Q: The target is an ArsR family transcriptional regulator from Haloferacales, possibly a single domain of it: MSNPTTAQSDIGESLGHTLKDPAQSGILSVLIREAGYELNPSRICKQAGLDLETFYENIDELEESGLVQYTYIVGNGPVYEVDRSNLSSAIEALA

The starting binder is a nanobody, numbered sequentially rather than by an antibody scheme: EVQLVESGGGLVQPGGSLRLSCTASGMKFRNRAAGWYRQAPGNQRELAATIGPNGDINYADSVKGRFTISRDKNTVYLQMNSLKPEDTAVYYCHLKLYYDAYTSIHYWGQGTQVTVSS

Computed backbone of the complex, before any changes:
Amino acid sequence: MSNPTTAQSDIGESLGHTLKDPAQSGILSVLIREAGYELNPSRICKQAGLDLETFYENIDELEESGLVQYTYIVGNGPVYEVDRSNLSSAIEALA
Amino acid sequence: EVQLVESGGGLVQPGGSLRLSCTASGMKFRNRAAGWYRQAPGNQRELAATIGPNGDINYADSVKGRFTISRDKNTVYLQMNSLKPEDTAVYYCHLKLYYDAYTSIHYWGQGTQVTVSS
């Protein structure tokens, strides 16, 4: 039981870390709250109260954990969204 | 603060090879627009090779087929083969962070000298 449960809880540990980090939790909150809009770095930074360097440092970790994904739009740059499946899995792992 | 540090420049004979590296501190290269520009004495800085956030690669015509850009999480590379005297220049690492359609932040290294001379 321990190994499969531990492997499946990795995304839960990532979410736990994110929730303790003010910048990462702020970004995640914006992505959830504003789902359906094109969320580029400018909009996220304004909504989360972050400068651009802090945003990019923290978005890297969110992308690596699998909680957040992006699409690059020519002329508009990257737009970000929550990976809904991975977020649901992470919430279940924390429960 | 983000700092870019180039290495791998030097003196090489025509036909030789060099591999440039650029390491970023305070920031990662993955999924970012990055590249190599060069400036010969008396000339303006010009694009040599770029790699986009989605991995799209572009080369100046003068280096296509001889130079190869690549990157990993923390480093961007320029493999330079079949070097010519015309490739002599200071090579600068470049990182671009998109903000919106009109605004980006650009970071430049201090440059590494490449000299191709017999």

How does it sit?

A: Every structure here is computed, and every verdict on binding comes from a prediction rather than a measurement.

The binder's CDR1 faces an acidic helical surface of the target. Binder K28 and framework K73 form salt bridges with target E64, R30 with D60 and E63, and R32 with D60. Binder M27, R32 and L97 gather around target Y56, while N31 and P53 meet the strand residues Y70 and Y72. In CDR3, Y98 lies against target Y72, G77 and P78, Y99 against P41, S42 and L52, and I105 against L52. Binder Y107 hydrogen-bonds to target E53.

Q: Does the Y99L candidate bind the target more tightly than the starting design does?

A: No, it is predicted to bind far less tightly. In this CDR3 position, leucine keeps the backbone hydrogen bond to target S42 and still touches S42 and L52, but misses P41. Binder R30 also loses its salt bridge to target E63, and Y98 leaves G77. The shorter side chain may support the loop less well.

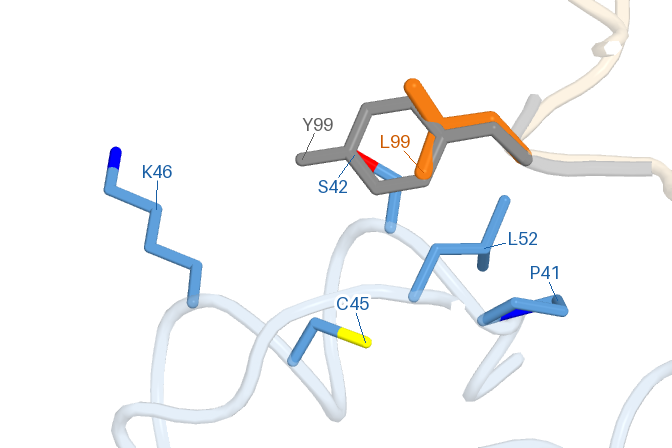
Y99L near target P41, S42 and L52, with the old side chain gray, the new one orange and target residues blue. In every panel, a dashed line is a polar contact in that particular model; only those that persist from model to model count as bonds in the text.

Q: Is Y98W a help, a hindrance, or neither?

A: Neither, in the prediction. Tryptophan covers target Y72, G77 and P78 as tyrosine does, and keeps the backbone hydrogen bond to Y56. The hydrogen bond to Y72 goes, as do binder R30's bridge to E63 and Y99's contact with P41. An aromatic face may be enough here. Tyrosine stays.

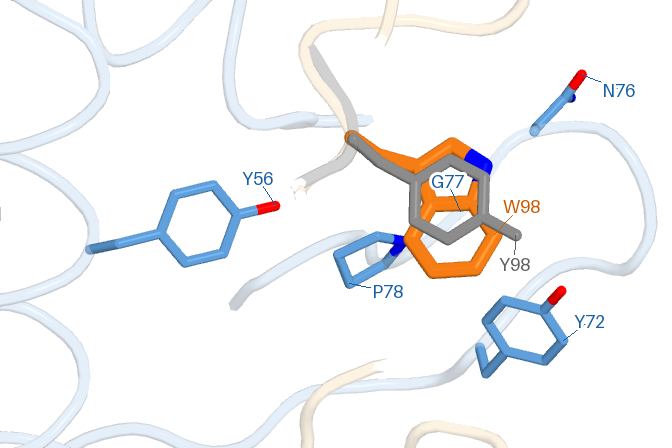
Y98W beside target Y56, Y72, G77 and P78.

Q: With L97Y, does the binder become less sticky toward the target?

A: Yes, far less sticky by prediction. The CDR3 leucine rests against target Y56, whereas the tyrosine candidate has no reliable placement on the target. The ring may be too bulky, but there are no trustworthy contacts to check.

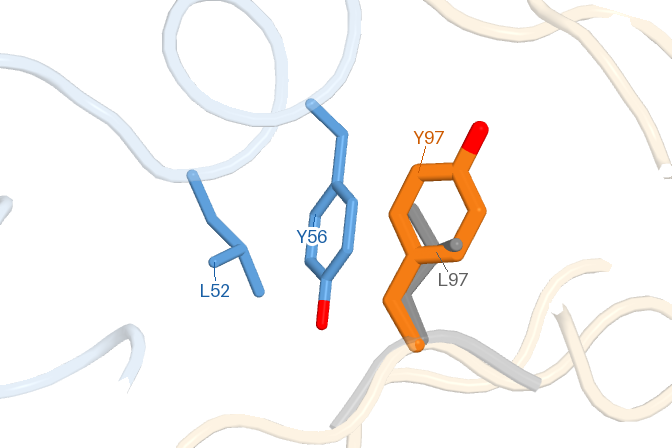
L97Y with target L52 and Y56.

Q: Y99D: tighter, looser, or the same?

A: Much looser, as modelled, and the complex is too uncertain to read. Aspartate is short and charged, so it is probably a poor replacement for a ring lying across target P41, S42 and L52.

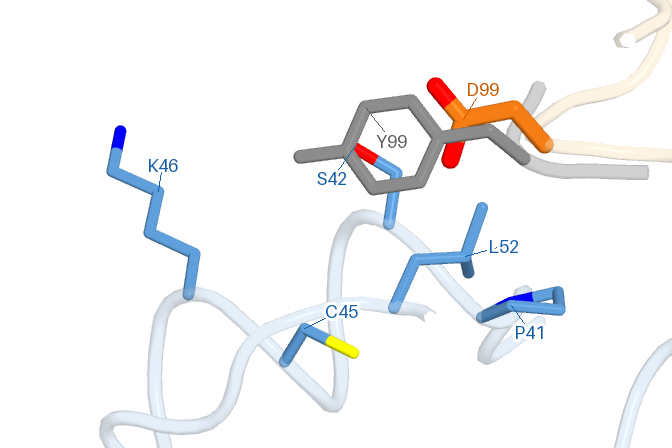
Y99D near target P41, S42 and L52.

Q: Does Y99V give the target a stronger partner than the running best?

A: No, a far weaker one is predicted, again without a dependable binding arrangement. Valine is hydrophobic but short and branched next to the backbone, which suggests that hydrophobicity alone cannot replace tyrosine's reach toward target L52.

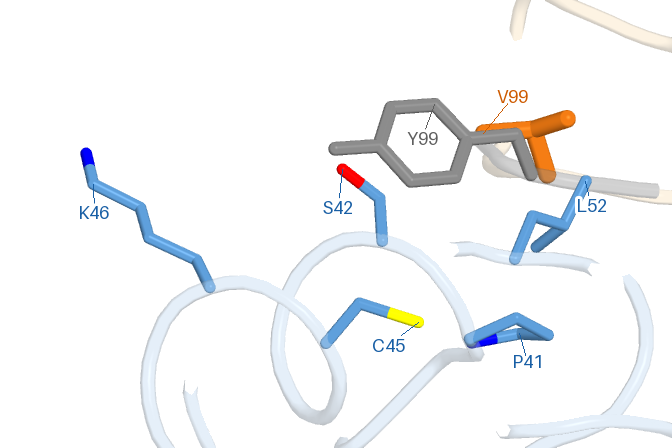
Y99V near target P41, S42 and L52.

Q: Does the L97R candidate bind more tightly?

A: No, predicted binding is much weaker, and the binder finds no convincing position. Although the target is acidic, this residue faces its Y56 ring, where a long, charged side chain probably fits less well than leucine.

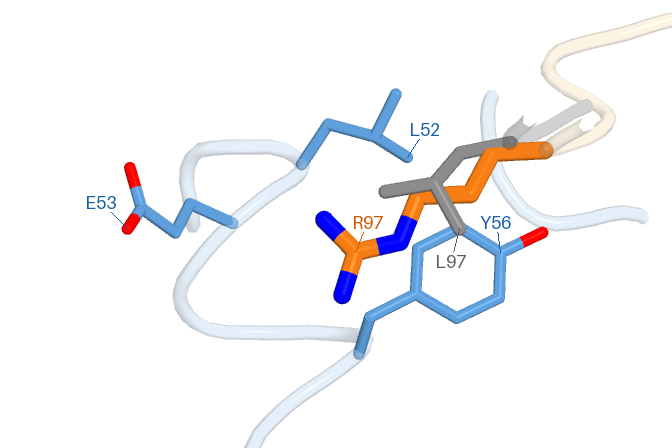
L97R with target L52, E53 and Y56.

Q: Does K28G, in CDR1, tighten binding relative to the running best?

A: Yes, the prediction is tighter. Lysine lies against target D60 and bridges to E64, while glycine only grazes D60. The lost contacts do not explain a gain. Glycine may relieve crowding or allow a more comfortable backbone shape. K28G becomes the running best, and the next candidates carry it.

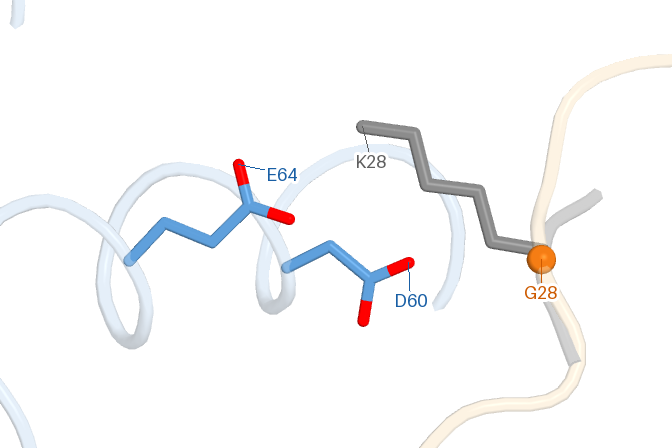
K28G beside target D60 and E64.

Q: With G28 in place, does Y99L help, hinder, or do neither?

A: It hinders predicted binding. Leucine again holds target S42 and L52 but not P41. Binder Y98 loses target G77 and D100 loses S42, and a new backbone hydrogen bond from binder A101 to target N76 does not make up the difference. Leucine falls short in both backgrounds.

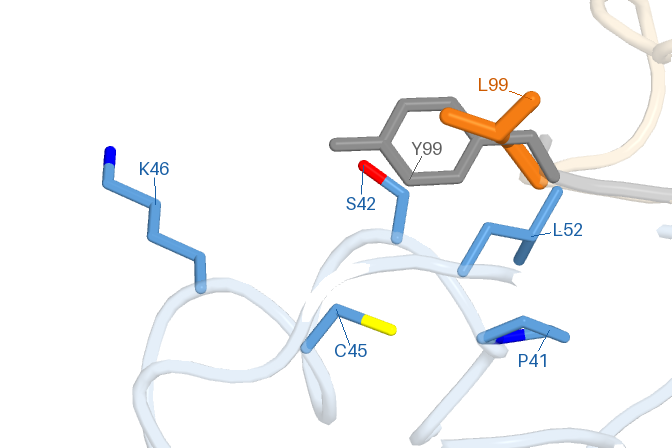
Y99L in the G28 background, near target P41, S42 and L52.

Q: Does Y99R make the binder less sticky?

A: No, it is predicted to be about equally sticky. Arginine keeps the backbone bond to target S42 and the contact with L52, but no longer lies against P41 or S42. Elsewhere, binder P53 gains a backbone hydrogen bond to target Y70, while Y98 loses G77 and D100 loses S42.

So missing P41 cannot by itself explain leucine's result. Length may matter more, since tyrosine and arginine both reach farther than leucine, valine or aspartate. Y99 stays.

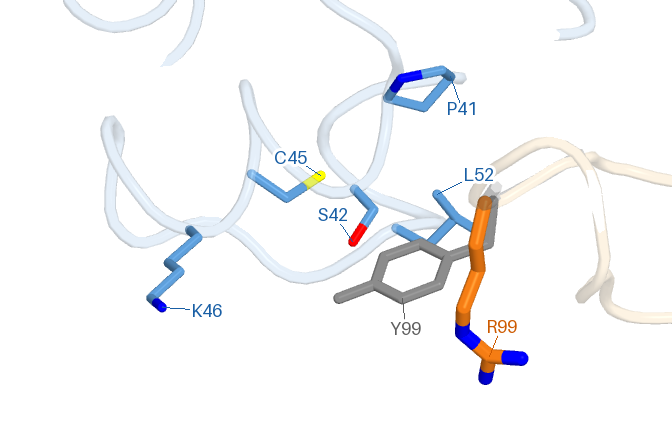
Y99R near target P41, S42 and L52.

Q: What is the verdict on L97M: tighter, looser, or the same?

A: Looser, by computation. Methionine keeps target Y56 and also reaches L52, so the contacts do not account for the loss. Its flexible chain may fit less snugly than leucine.

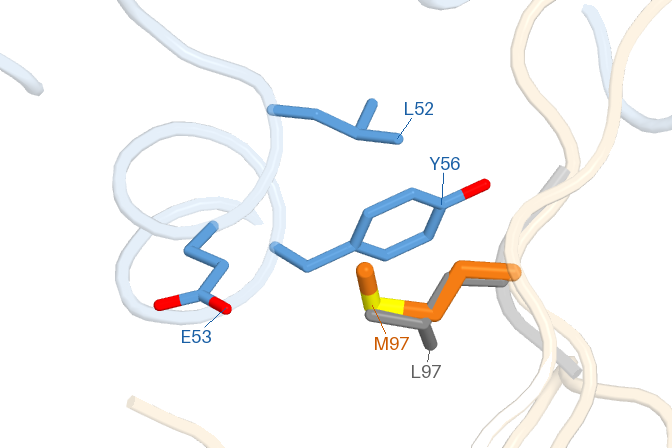
L97M with target L52, E53 and Y56.

Q: Does R32N, in CDR1, make a stronger partner for the target?

A: No, a weaker one is expected. Asparagine still touches target Y56, but being short and neutral it gives up arginine's salt bridge to D60. That charge pair is the likely difference.

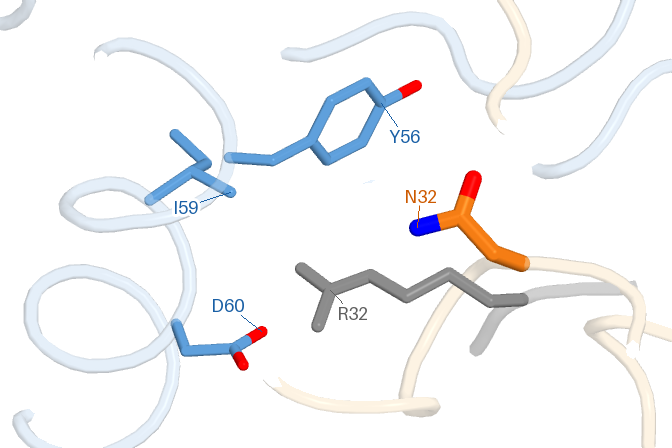
R32N beside target Y56, I59 and D60.

Q: Does P53W, in CDR2, bind more tightly than the running best?

A: No, predicted binding is essentially unchanged. Tryptophan rests against target Y72, as proline does. Binder Y98 gains contact with target P41 and a hydrogen bond to the backbone of N76, while binder E1 comes near the similarly charged target E53. The larger ring brings no net benefit, and proline remains.

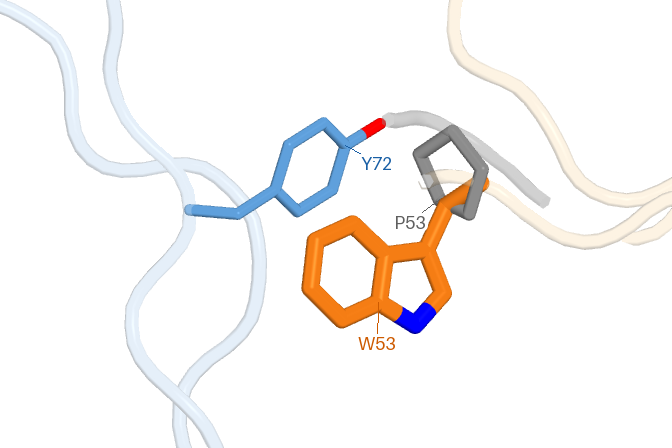
P53W beside target Y72.

Q: Does the I105V candidate hold the target more tightly?

A: Yes, according to the prediction. Valine, one carbon smaller, preserves this CDR3 contact with target L52. Binder P53 gains a backbone hydrogen bond to target Y70, and Y98 loses G77. Both shifts also accompany the neutral Y99R, so they are not a sufficient explanation. The smaller side chain may simply seat better. I105V joins K28G in the running best.

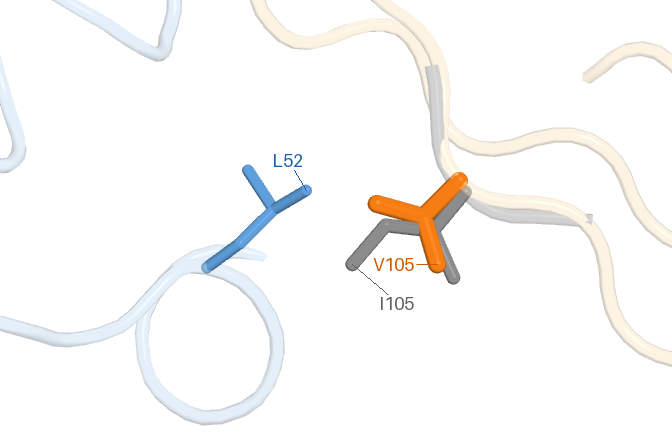
I105V beside target L52.

Q: Is L97I a help, a hindrance, or neither?

A: A predicted hindrance. Isoleucine touches target L52 as well as Y56. Binder A101 gains a backbone bond to target N76, and D100 loses S42. Since isoleucine matches leucine in size and hydrophobicity, the position seems sensitive to exact shape.

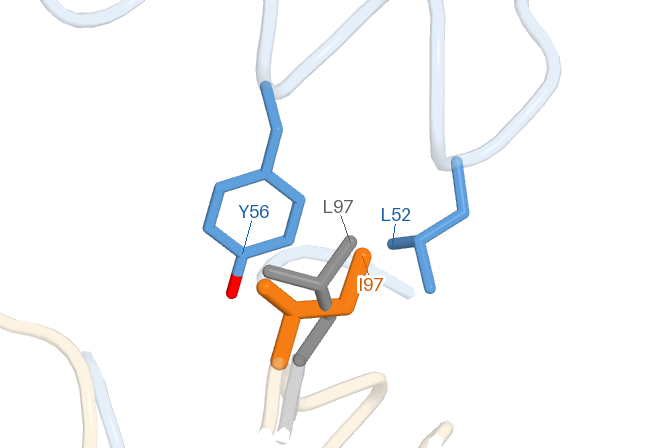
L97I with target L52 and Y56.

Q: With G28L, does the binder become less sticky?

A: Yes, less sticky in the model. Where glycine just brushes target D60, leucine presses against it and adds a backbone hydrogen bond. Binder R30 also bonds to the backbone of D60, and A101 to that of N76, while D100 loses S42. Despite the added contacts, leucine joins lysine in trailing glycine, suggesting that this position benefits from space or backbone freedom.

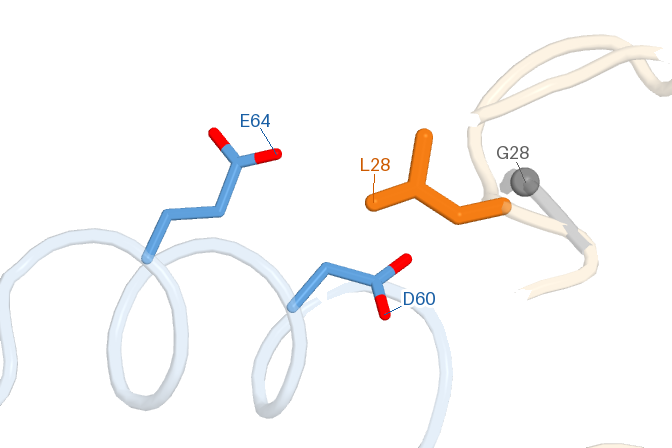
G28L beside target D60 and E64.

Q: G26A, also in CDR1: tighter, looser, or the same?

A: About the same, as predicted. Alanine's methyl group turns a glancing touch on target E57 into fuller contact, while binder D100 loses target S42. A methyl group probably has little to offer an acidic side chain. Glycine is kept.

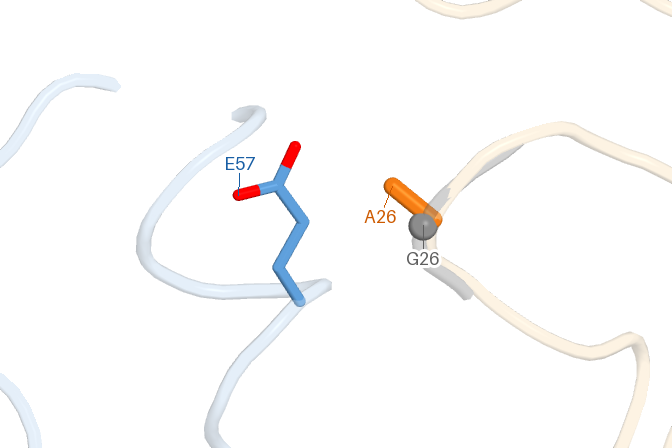
G26A beside target E57.

Q: Does A33G give the target a stronger partner than the running best?

A: Yes, a stronger one is predicted. Neither residue makes lasting contact with the target from this CDR1 position, so the effect is probably indirect. Binder L97 now reaches target L52 and A101 meets G75, although D100 loses S42 and binder E1 approaches the negative charge of target E53. Removing the methyl group may let the loops settle differently. A33G is carried forward.

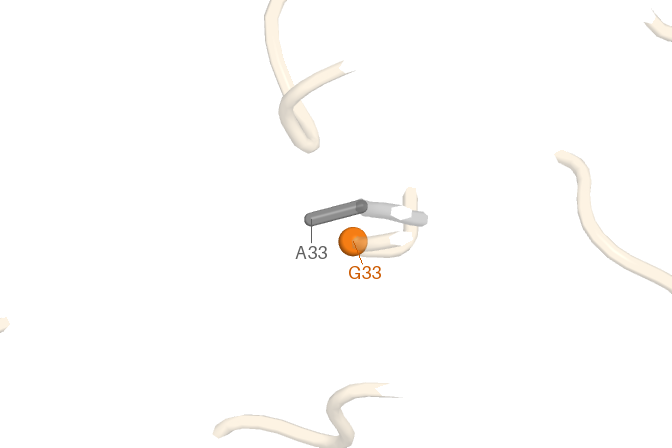
A33G, with no target residue close enough to be drawn.

Q: Which design is best overall?

A: The one combining K28G, A33G and I105V, with a confidently modelled interface and far better predicted binding than the start: EVQLVESGGGLVQPGGSLRLSCTASGMGFRNRGAGWYRQAPGNQRELAATIGPNGDINYADSVKGRFTISRDKNTVYLQMNSLKPEDTAVYYCHLKLYYDAYTSVHYWGQGTQVTVSS

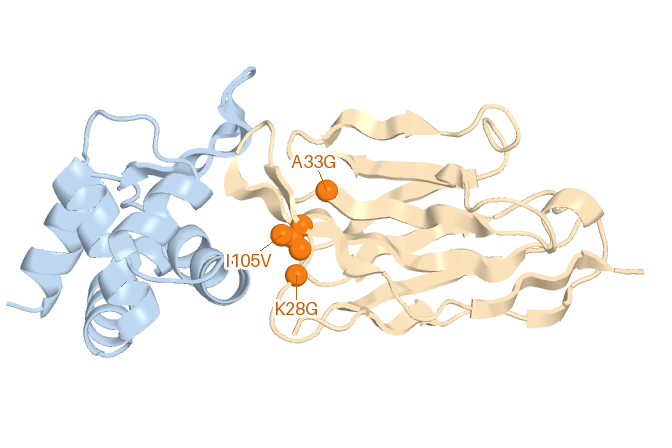
The final complex, with the target pale blue, the binder pale orange and the side chains that differ from the start as orange spheres.

Q: What does this target want from a binder?

A: The predictions favor a close hydrophobic fit around target L52 and Y56. Binder position 97 prefers leucine over aromatic, charged and even similar aliphatic replacements, and 105 prefers valine to isoleucine. Position 99 appears to need a long side chain, tyrosine or arginine, with its backbone bonded to target S42. Position 98 accepts either tyrosine or tryptophan near target P78.

On the acidic helix, the predictions favor keeping binder R32 paired with target D60. Binder M27 against Y56, K73 with E64 and Y107 with E53 also persist, though no substitution tests them. Glycine is preferred at binder positions 28 and 33, while extra bulk at 26 or 53 gains nothing.

They argue against replacing L97, shortening residue 99, losing the charge at 32 or putting a large side chain at 28. They also caution against adding contacts for their own sake, since every substitution that improves predicted binding here makes a side chain smaller.